Researcher: The target is a protein-tyrosine-phosphatase-like N-terminal domain-containing protein from Demequina, possibly just one domain of it.

Target sequence: MTLAPANGYDREAHPEHVERALVDAIDHLAEHFPEFERDEVARVVRHSYASLSRRAHVHQHLVTLAEHSAWQHLHDLRALEARAAKG

Starting binder: SPGLLKLTKKMRKLIEKIQKKLAKGESVKSPEIKKKVKEIKERLKEFNKLLERYIKEGGSENLIDFLESEQKEFKDFINDVS

Co-folded model of the target and the binder:
């Protein structure tokens, strides 16, 4: 019998696991949006996480949802910045 | 013409410089701090115009929420050091 830690419960009980997951999401998105600085990507990701966290009853998978939401925000922001550059 | 993210980046760098000076004991009334606050106000005025345009063009509600939270943060900082 193997007693591996439960992933969802460990993430909820250990804030450093959430932070590590957020950092991984930020790094991943920064690779996909090289036109934005890492700290700009981080602010979008952390805003998305905070917004989702306020509405959630259960915090399982919040970082994954925040990454998806941040991807959509960065995609829209990319389009907006391209329009601004065209004048 | 800088976009919304470039404007927020410039304003954040100015805020960081002000915060470092205040941490060293410099007065909010110093000419250097007042000059940086004035530059933040000018950047924020441009940011507001671009954000207003984005809203009128039917921009993404989630992105508008993010940008308005950034706008409030900058506005609150200006009020705190003015």
């Amino acid at each position: 019998m193997t007693l591996a830690p439960a992933n969802g419960y460990d993430r909820e009980a250990h804030p450093e696991h959430v932070e590590r997951a957020l950092v991984d999401a930020i790094d991943h998105l920064a690779e996909h949006f090289p036109e934005f600085e890492r700290d700009e990507v981080a602010r979008v990701v952390r805003h998305s996480y905070a917004s989702l966290s306020r509405r959630a009853h259960v915090h399982q998978h919040l970082v994954t949802l925040a990454e998806h939401s941040a991807w959509q925000h960065l995609h829209d922001l990319r389009a907006l910045e391209a329009r601004a550059a065209k004048g | 013409s800088p976009g919304l993210l470039k404007l927020t980046k410039k304003m954040r760098k100015l805020i960081e410089k002000i915060q470092k000076k205040l941490a060293k004991g410099e007065s909010v009334k110093s000419p250097e701090i007042k000059k940086k606050v004035k530059e933040i106000k000018e950047r924020l005025k441009e940011f507001n115009k671009l954000l207003e345009r984005y809203i009128k063009e039917g921009g993404s509600e989630n992105l508008i929420d993010f940008l308005e939270s950034e706008q409030k943060e900058f506005k609150d900082f200006i009020n705190d050091v003015s």

Modeller: All structures and binding effects here are computed predictions, not laboratory measurements.

Researcher: What does R12K do in the binder's first helix?

Modeller: It is predicted to impair binding. R12 rests against target R43, putting like charges close together. Lysine keeps that positive charge, and the variant cannot be placed reliably, so why it fares worse than arginine is unclear.

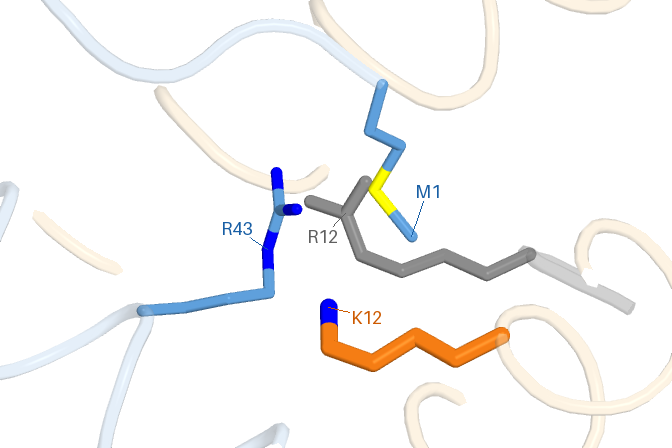
R12K near target R43, with the old side chain gray, the new one orange and target residues blue. The close-ups each come from a single predicted structure, whose polar contacts are dashed; the description keeps to bonds found in a majority of the models.

Researcher: And G3K/E57Y, in a loop and helix 2?

Modeller: The pair comes out behind in the prediction. Binder G3 only grazes target E81 and A84, while E57 forms a salt bridge with target R83. Tyrosine cannot supply that charge, but the variant's placement is uncertain and either substitution could be responsible.

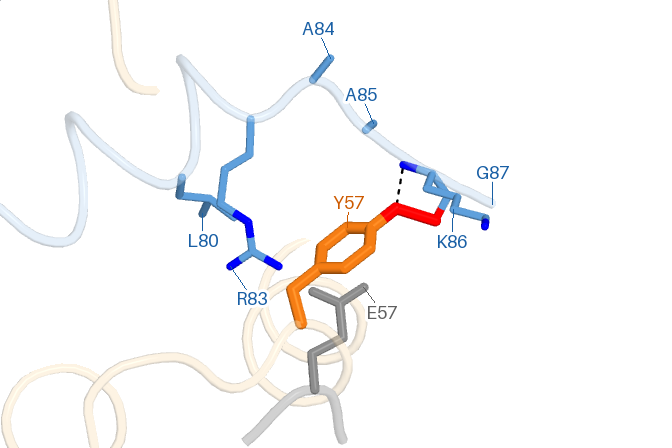
E57Y with target L80, R83 and A84.

Researcher: How does F66I fare in helix 3?

Modeller: Predicted binding is reduced. The phenylalanine lies against target R43, V44 and H47. No dependable pose emerges with isoleucine, which is hydrophobic too but may lack the ring's reach and flat face.

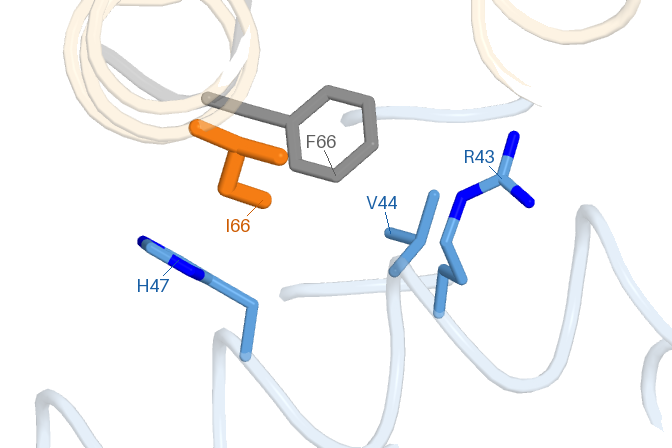
F66I beside target R43, V44 and H47.

Researcher: What about F66A?

Modeller: It also underperforms in silico, with no trustworthy binding geometry. A methyl group presumably leaves most of the surface beneath the ring uncovered.

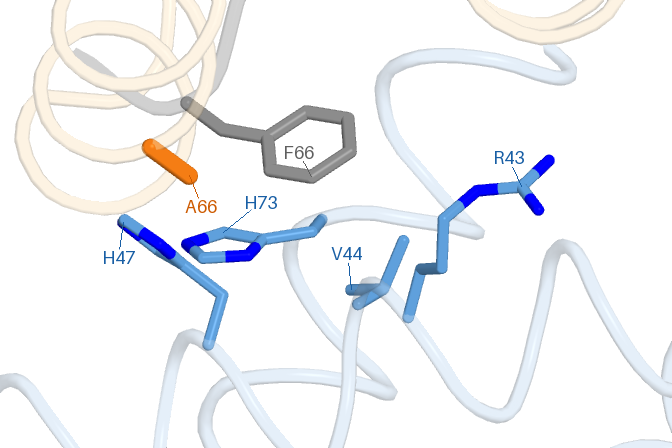
F66A with target R43, V44, H47 and H73.

Researcher: What happens with E57G?

Modeller: The calculation disfavors it and settles on no clear pose. Glycine removes the carboxylate that pairs with target R83 and tends to loosen helices. Either effect could contribute.

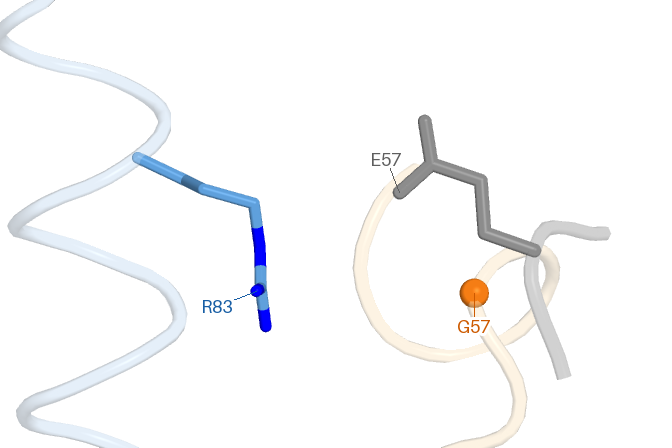
E57G near target R83.

Researcher: And R12D?

Modeller: It is predicted to improve binding and becomes the template, the design that subsequent variants build on. Aspartate still lies against target R43 but now forms a salt bridge, plausibly turning repulsion into attraction as lysine could not.

The binder also shifts. Its L5 reaches target V44, and its K6 pairs with target E37 and E40. In exchange, binder L4 and K9 stop packing against target L80 and E37, respectively, and the backbone hydrogen bond between L5 and target E81 goes.

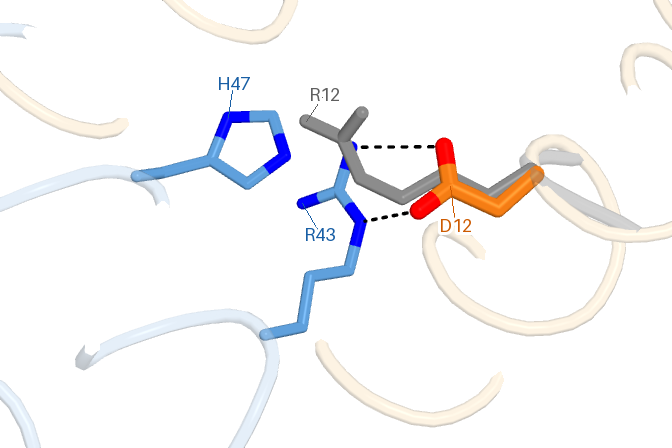
R12D near target R43 and H47, with the old binder overlaid on the new pose.

Researcher: What does T8K do, a helical turn away?

Modeller: Predicted binding falls sharply. Binder T8 sits against target R43, so lysine would probably bring both bulk and like charge to that arginine, though the variant's geometry is too uncertain to show it.

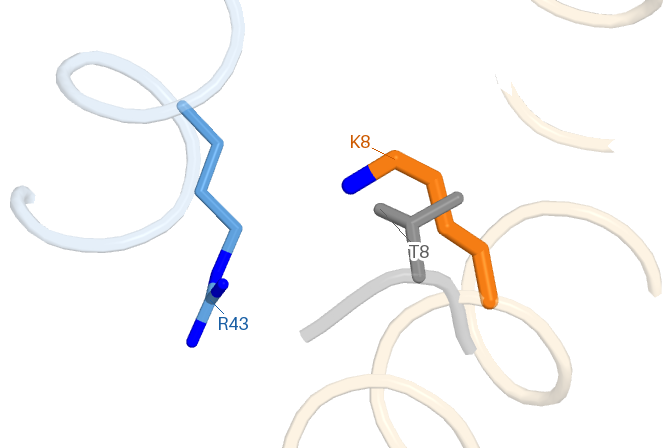
T8K beside target R43.

Researcher: How about E70V in helix 3?

Modeller: It comes out far ahead in the prediction and is carried forward. The glutamate has a salt bridge to target R43 and both packs against and hydrogen-bonds to target H47. Valine keeps only the packing. Elsewhere, binder K9 gains a salt bridge to target D39, while R53 loses its packing against target A84, as does Y54 against target L77 and E81.

These contacts do not readily explain so large a gain. Perhaps a nonpolar group covers H47 without the cost of stripping water from a carboxylate.

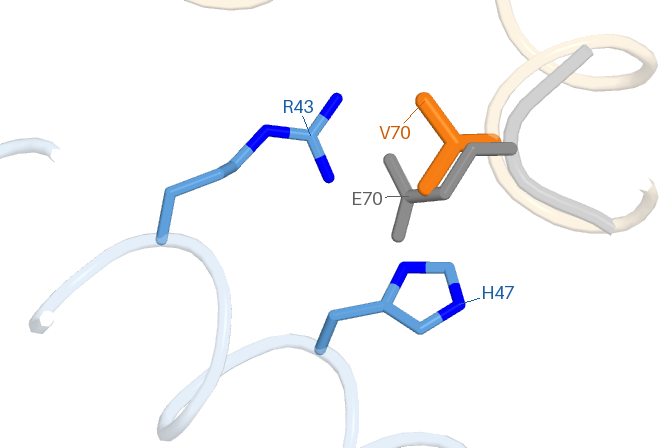
E70V with target R43 and H47.

Researcher: And E57M?

Modeller: The calculation favors it, and it joins the template. By this stage E57 has no stable partner on the target. Methionine lies across target L80, R83 and A84, with a backbone hydrogen bond to R83. Binder R53 returns to target A84 and hydrogen-bonds to its backbone, and Y54 again meets target L77. A flexible, nonpolar chain seems to suit this largely aliphatic patch.

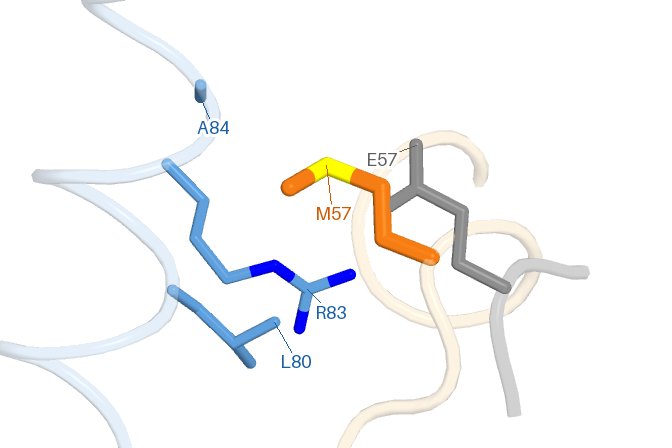
E57M with target L80, R83 and A84.

Researcher: What does F66S do on this template?

Modeller: It is predicted to impair binding severely. The ring now spans target V44, H47 and H73, and the serine variant has no convincing placement. As with isoleucine and alanine, the likely problem is the loss of a broad aromatic surface.

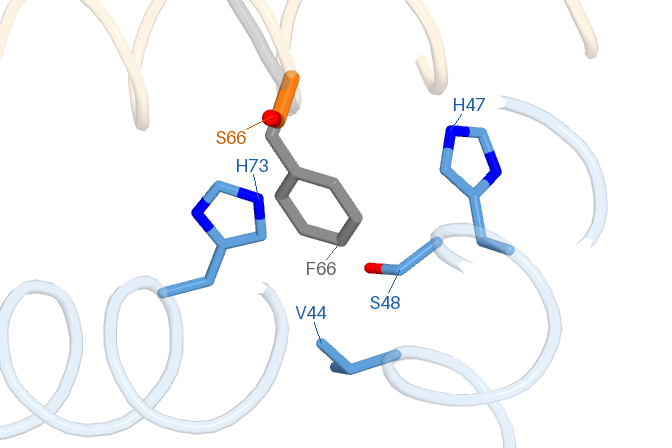
F66S overlaid on the earlier design's pose, with target V44, H47, S48 and H73.

Researcher: What about L63M, also in helix 3?

Modeller: It underperforms by a wide margin in silico. Leucine nestles against target H73, D76 and L77. Methionine keeps the latter two but trades H73 for target L80. Losing H73 may matter, although that exchange hardly accounts for the size of the drop.

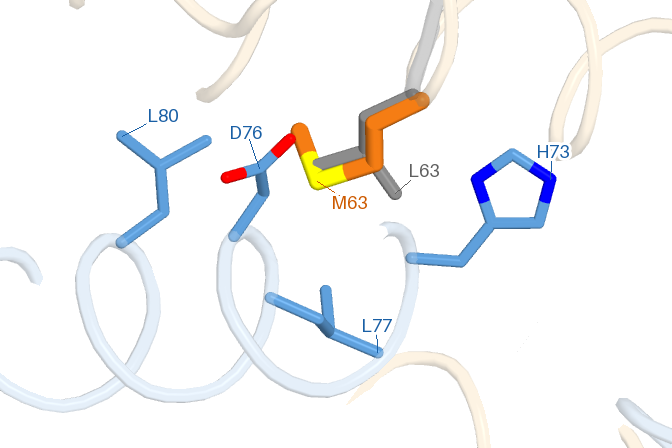
L63M among target H73, D76, L77 and L80.

Researcher: And G59N/F74A, in a loop and helix 3?

Modeller: The pair is strongly disfavored by the calculation. G59 only brushes target L80, and F74 target R43. Neither replacement holds a lasting contact. Hydrogen bonds from binder Y54 to target E81 and from binder E73 to target H47 disappear. A changed loop shape or weaker packing within the binder could be the cause, but the substitutions cannot be judged separately.

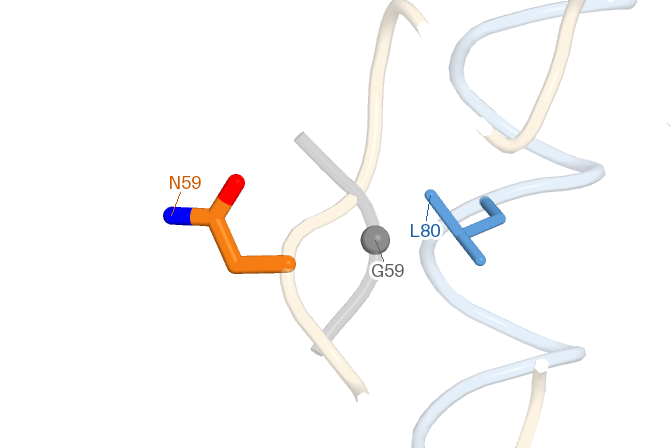
G59N near target L80.

Researcher: How does L63G fare?

Modeller: Predicted binding is greatly reduced. Glycine gives up leucine's packing and merely skims target H73. Binder L4 picks up target L77 and L80 but loses its backbone hydrogen bond to target E81. Binder Y54 switches its hydrogen bond from target E81 to D76, and R53 loses its bond to target A84. The new contacts apparently cannot make up for the missing side chain, and glycine may also weaken the helix.

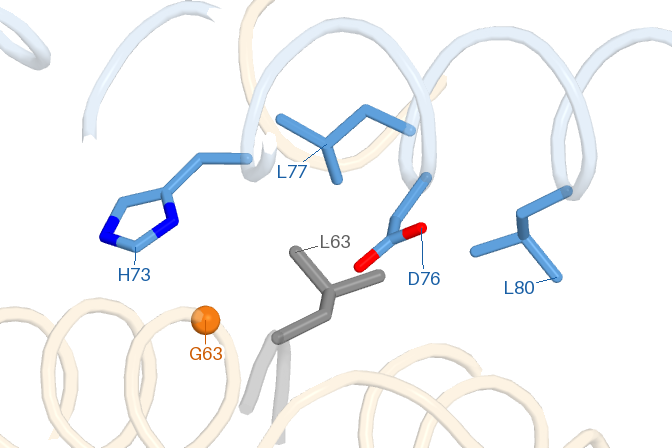
L63G with target H73, D76, L77 and L80.

Researcher: What about K9A/V70L, in helices 1 and 3?

Modeller: This variant outperforms the template in silico and replaces it. K9 has salt bridges with target E37 and D39, whereas alanine makes only glancing contact with target D39 and E40. Leucine, like valine, rests on target H47. It may cover that ring better, and both new residues suit helices, but neither can be credited alone.

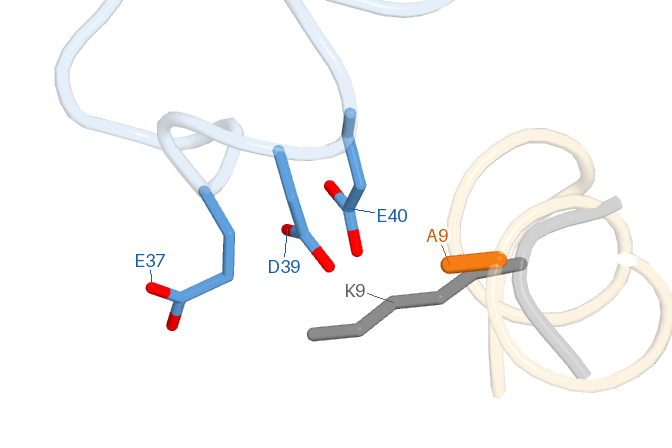
K9A near target E37, D39 and E40.

Researcher: And L4M in helix 1?

Modeller: Predicted binding is essentially unchanged, so L4 stays. Methionine keeps the backbone hydrogen bond to target E81 and adds packing against target L77, which seems to bring little net benefit.

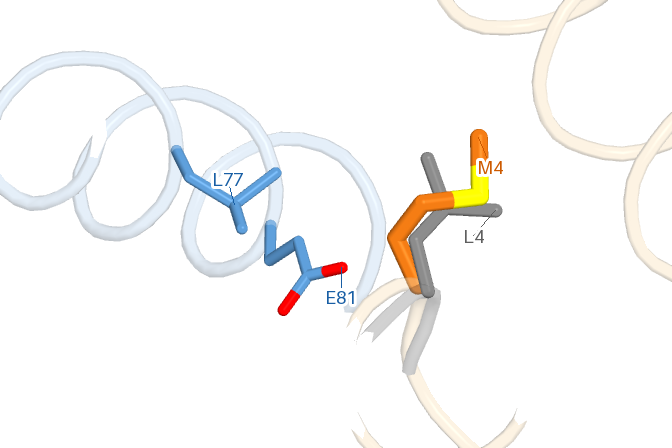
L4M with target L77 and E81.

Researcher: What does S69D do in helix 3?

Modeller: It comes out about level in the prediction and is not kept. Serine's hydrogen bond to target H47 gives way to packing against the same residue, and binder K6 loses its salt bridge with target E40. Either small polar side chain appears acceptable here.

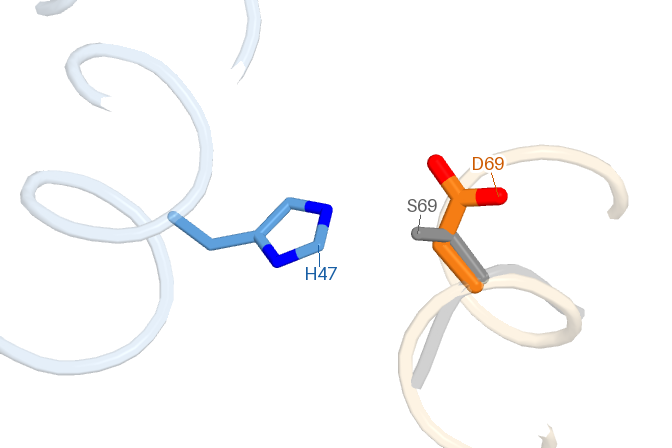
S69D beside target H47.

Researcher: How about N62Q, earlier in that helix?

Modeller: The calculation has no clear preference, and the template keeps N62. Asparagine just reaches target Q72 and H73, and glutamine only grazes H73, suggesting a peripheral position.

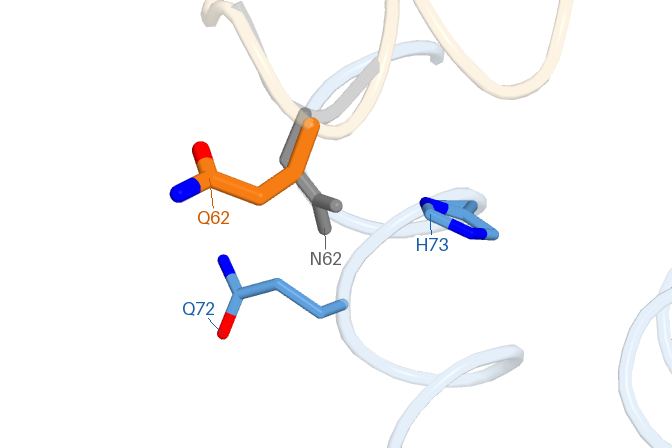
N62Q near target Q72 and H73.

Researcher: And M57Q/F66A?

Modeller: It falls far behind in the prediction, with no reliable pose. Glutamine puts a polar amide where methionine covers target L80, R83 and A84, and alanine removes the ring from target V44, H47 and H73. F66A alone is disfavored in the starting binder, but the share due to M57Q is unknown.

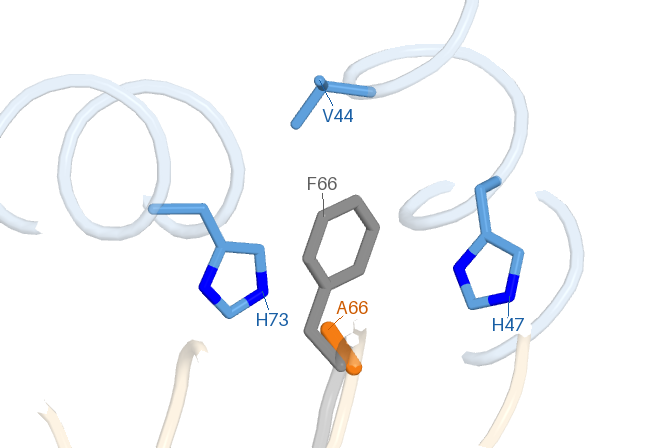
F66A overlaid on the earlier design's pose, with target V44, H47 and H73.

Researcher: What happens with L63F?

Modeller: Predicted binding is about the same, so leucine stays. Both side chains contact target H73, D76, L77 and L80, though the variant loses the salt bridge from K6 to target E40 and Y54's contacts with target E81. Unlike methionine and glycine, phenylalanine stays packed against H73, which may be why it is tolerated.

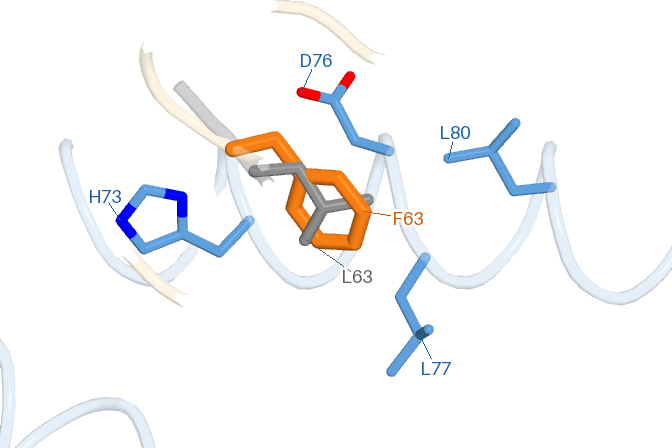
L63F among target H73, D76, L77 and L80.

Researcher: Which design is best overall?

Modeller: The template carrying K9A/R12D/E57M/E70L, which comes out far ahead of the starting binder in the prediction and has a confidently modelled interface.

Final sequence: SPGLLKLTAKMDKLIEKIQKKLAKGESVKSPEIKKKVKEIKERLKEFNKLLERYIKMGGSENLIDFLESLQKEFKDFINDVS

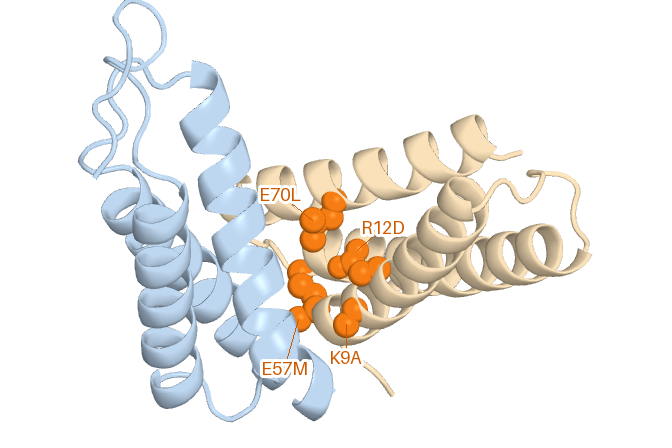
The final complex, with the target pale blue, the binder pale orange and side chains that differ from the start as orange spheres.

Researcher: So what does this target want from a binder?

Modeller: The predictions favor nonpolar coverage of its helices, flanked by complementary charges. That means phenylalanine at binder position 66 over target V44, H47 and H73, leucine or phenylalanine at 63 against target H73, D76, L77 and L80, and methionine at 57 across target L80, R83 and A84. At binder position 70, valine or leucine against target H47 is preferred to glutamate, despite the lost salt bridge. Binder L5 and Y54 extend the packing around target L77.

Target R43 is best met by an acid at binder position 12, and also pairs with binder E73. Binder positions 4, 62 and 69 tolerate the modest substitutions tried. The calculations argue against positive charge at binder positions 8 and 12, smaller side chains at 66, methionine or glycine at 63, glycine at 57, and the combinations G3K/E57Y and G59N/F74A.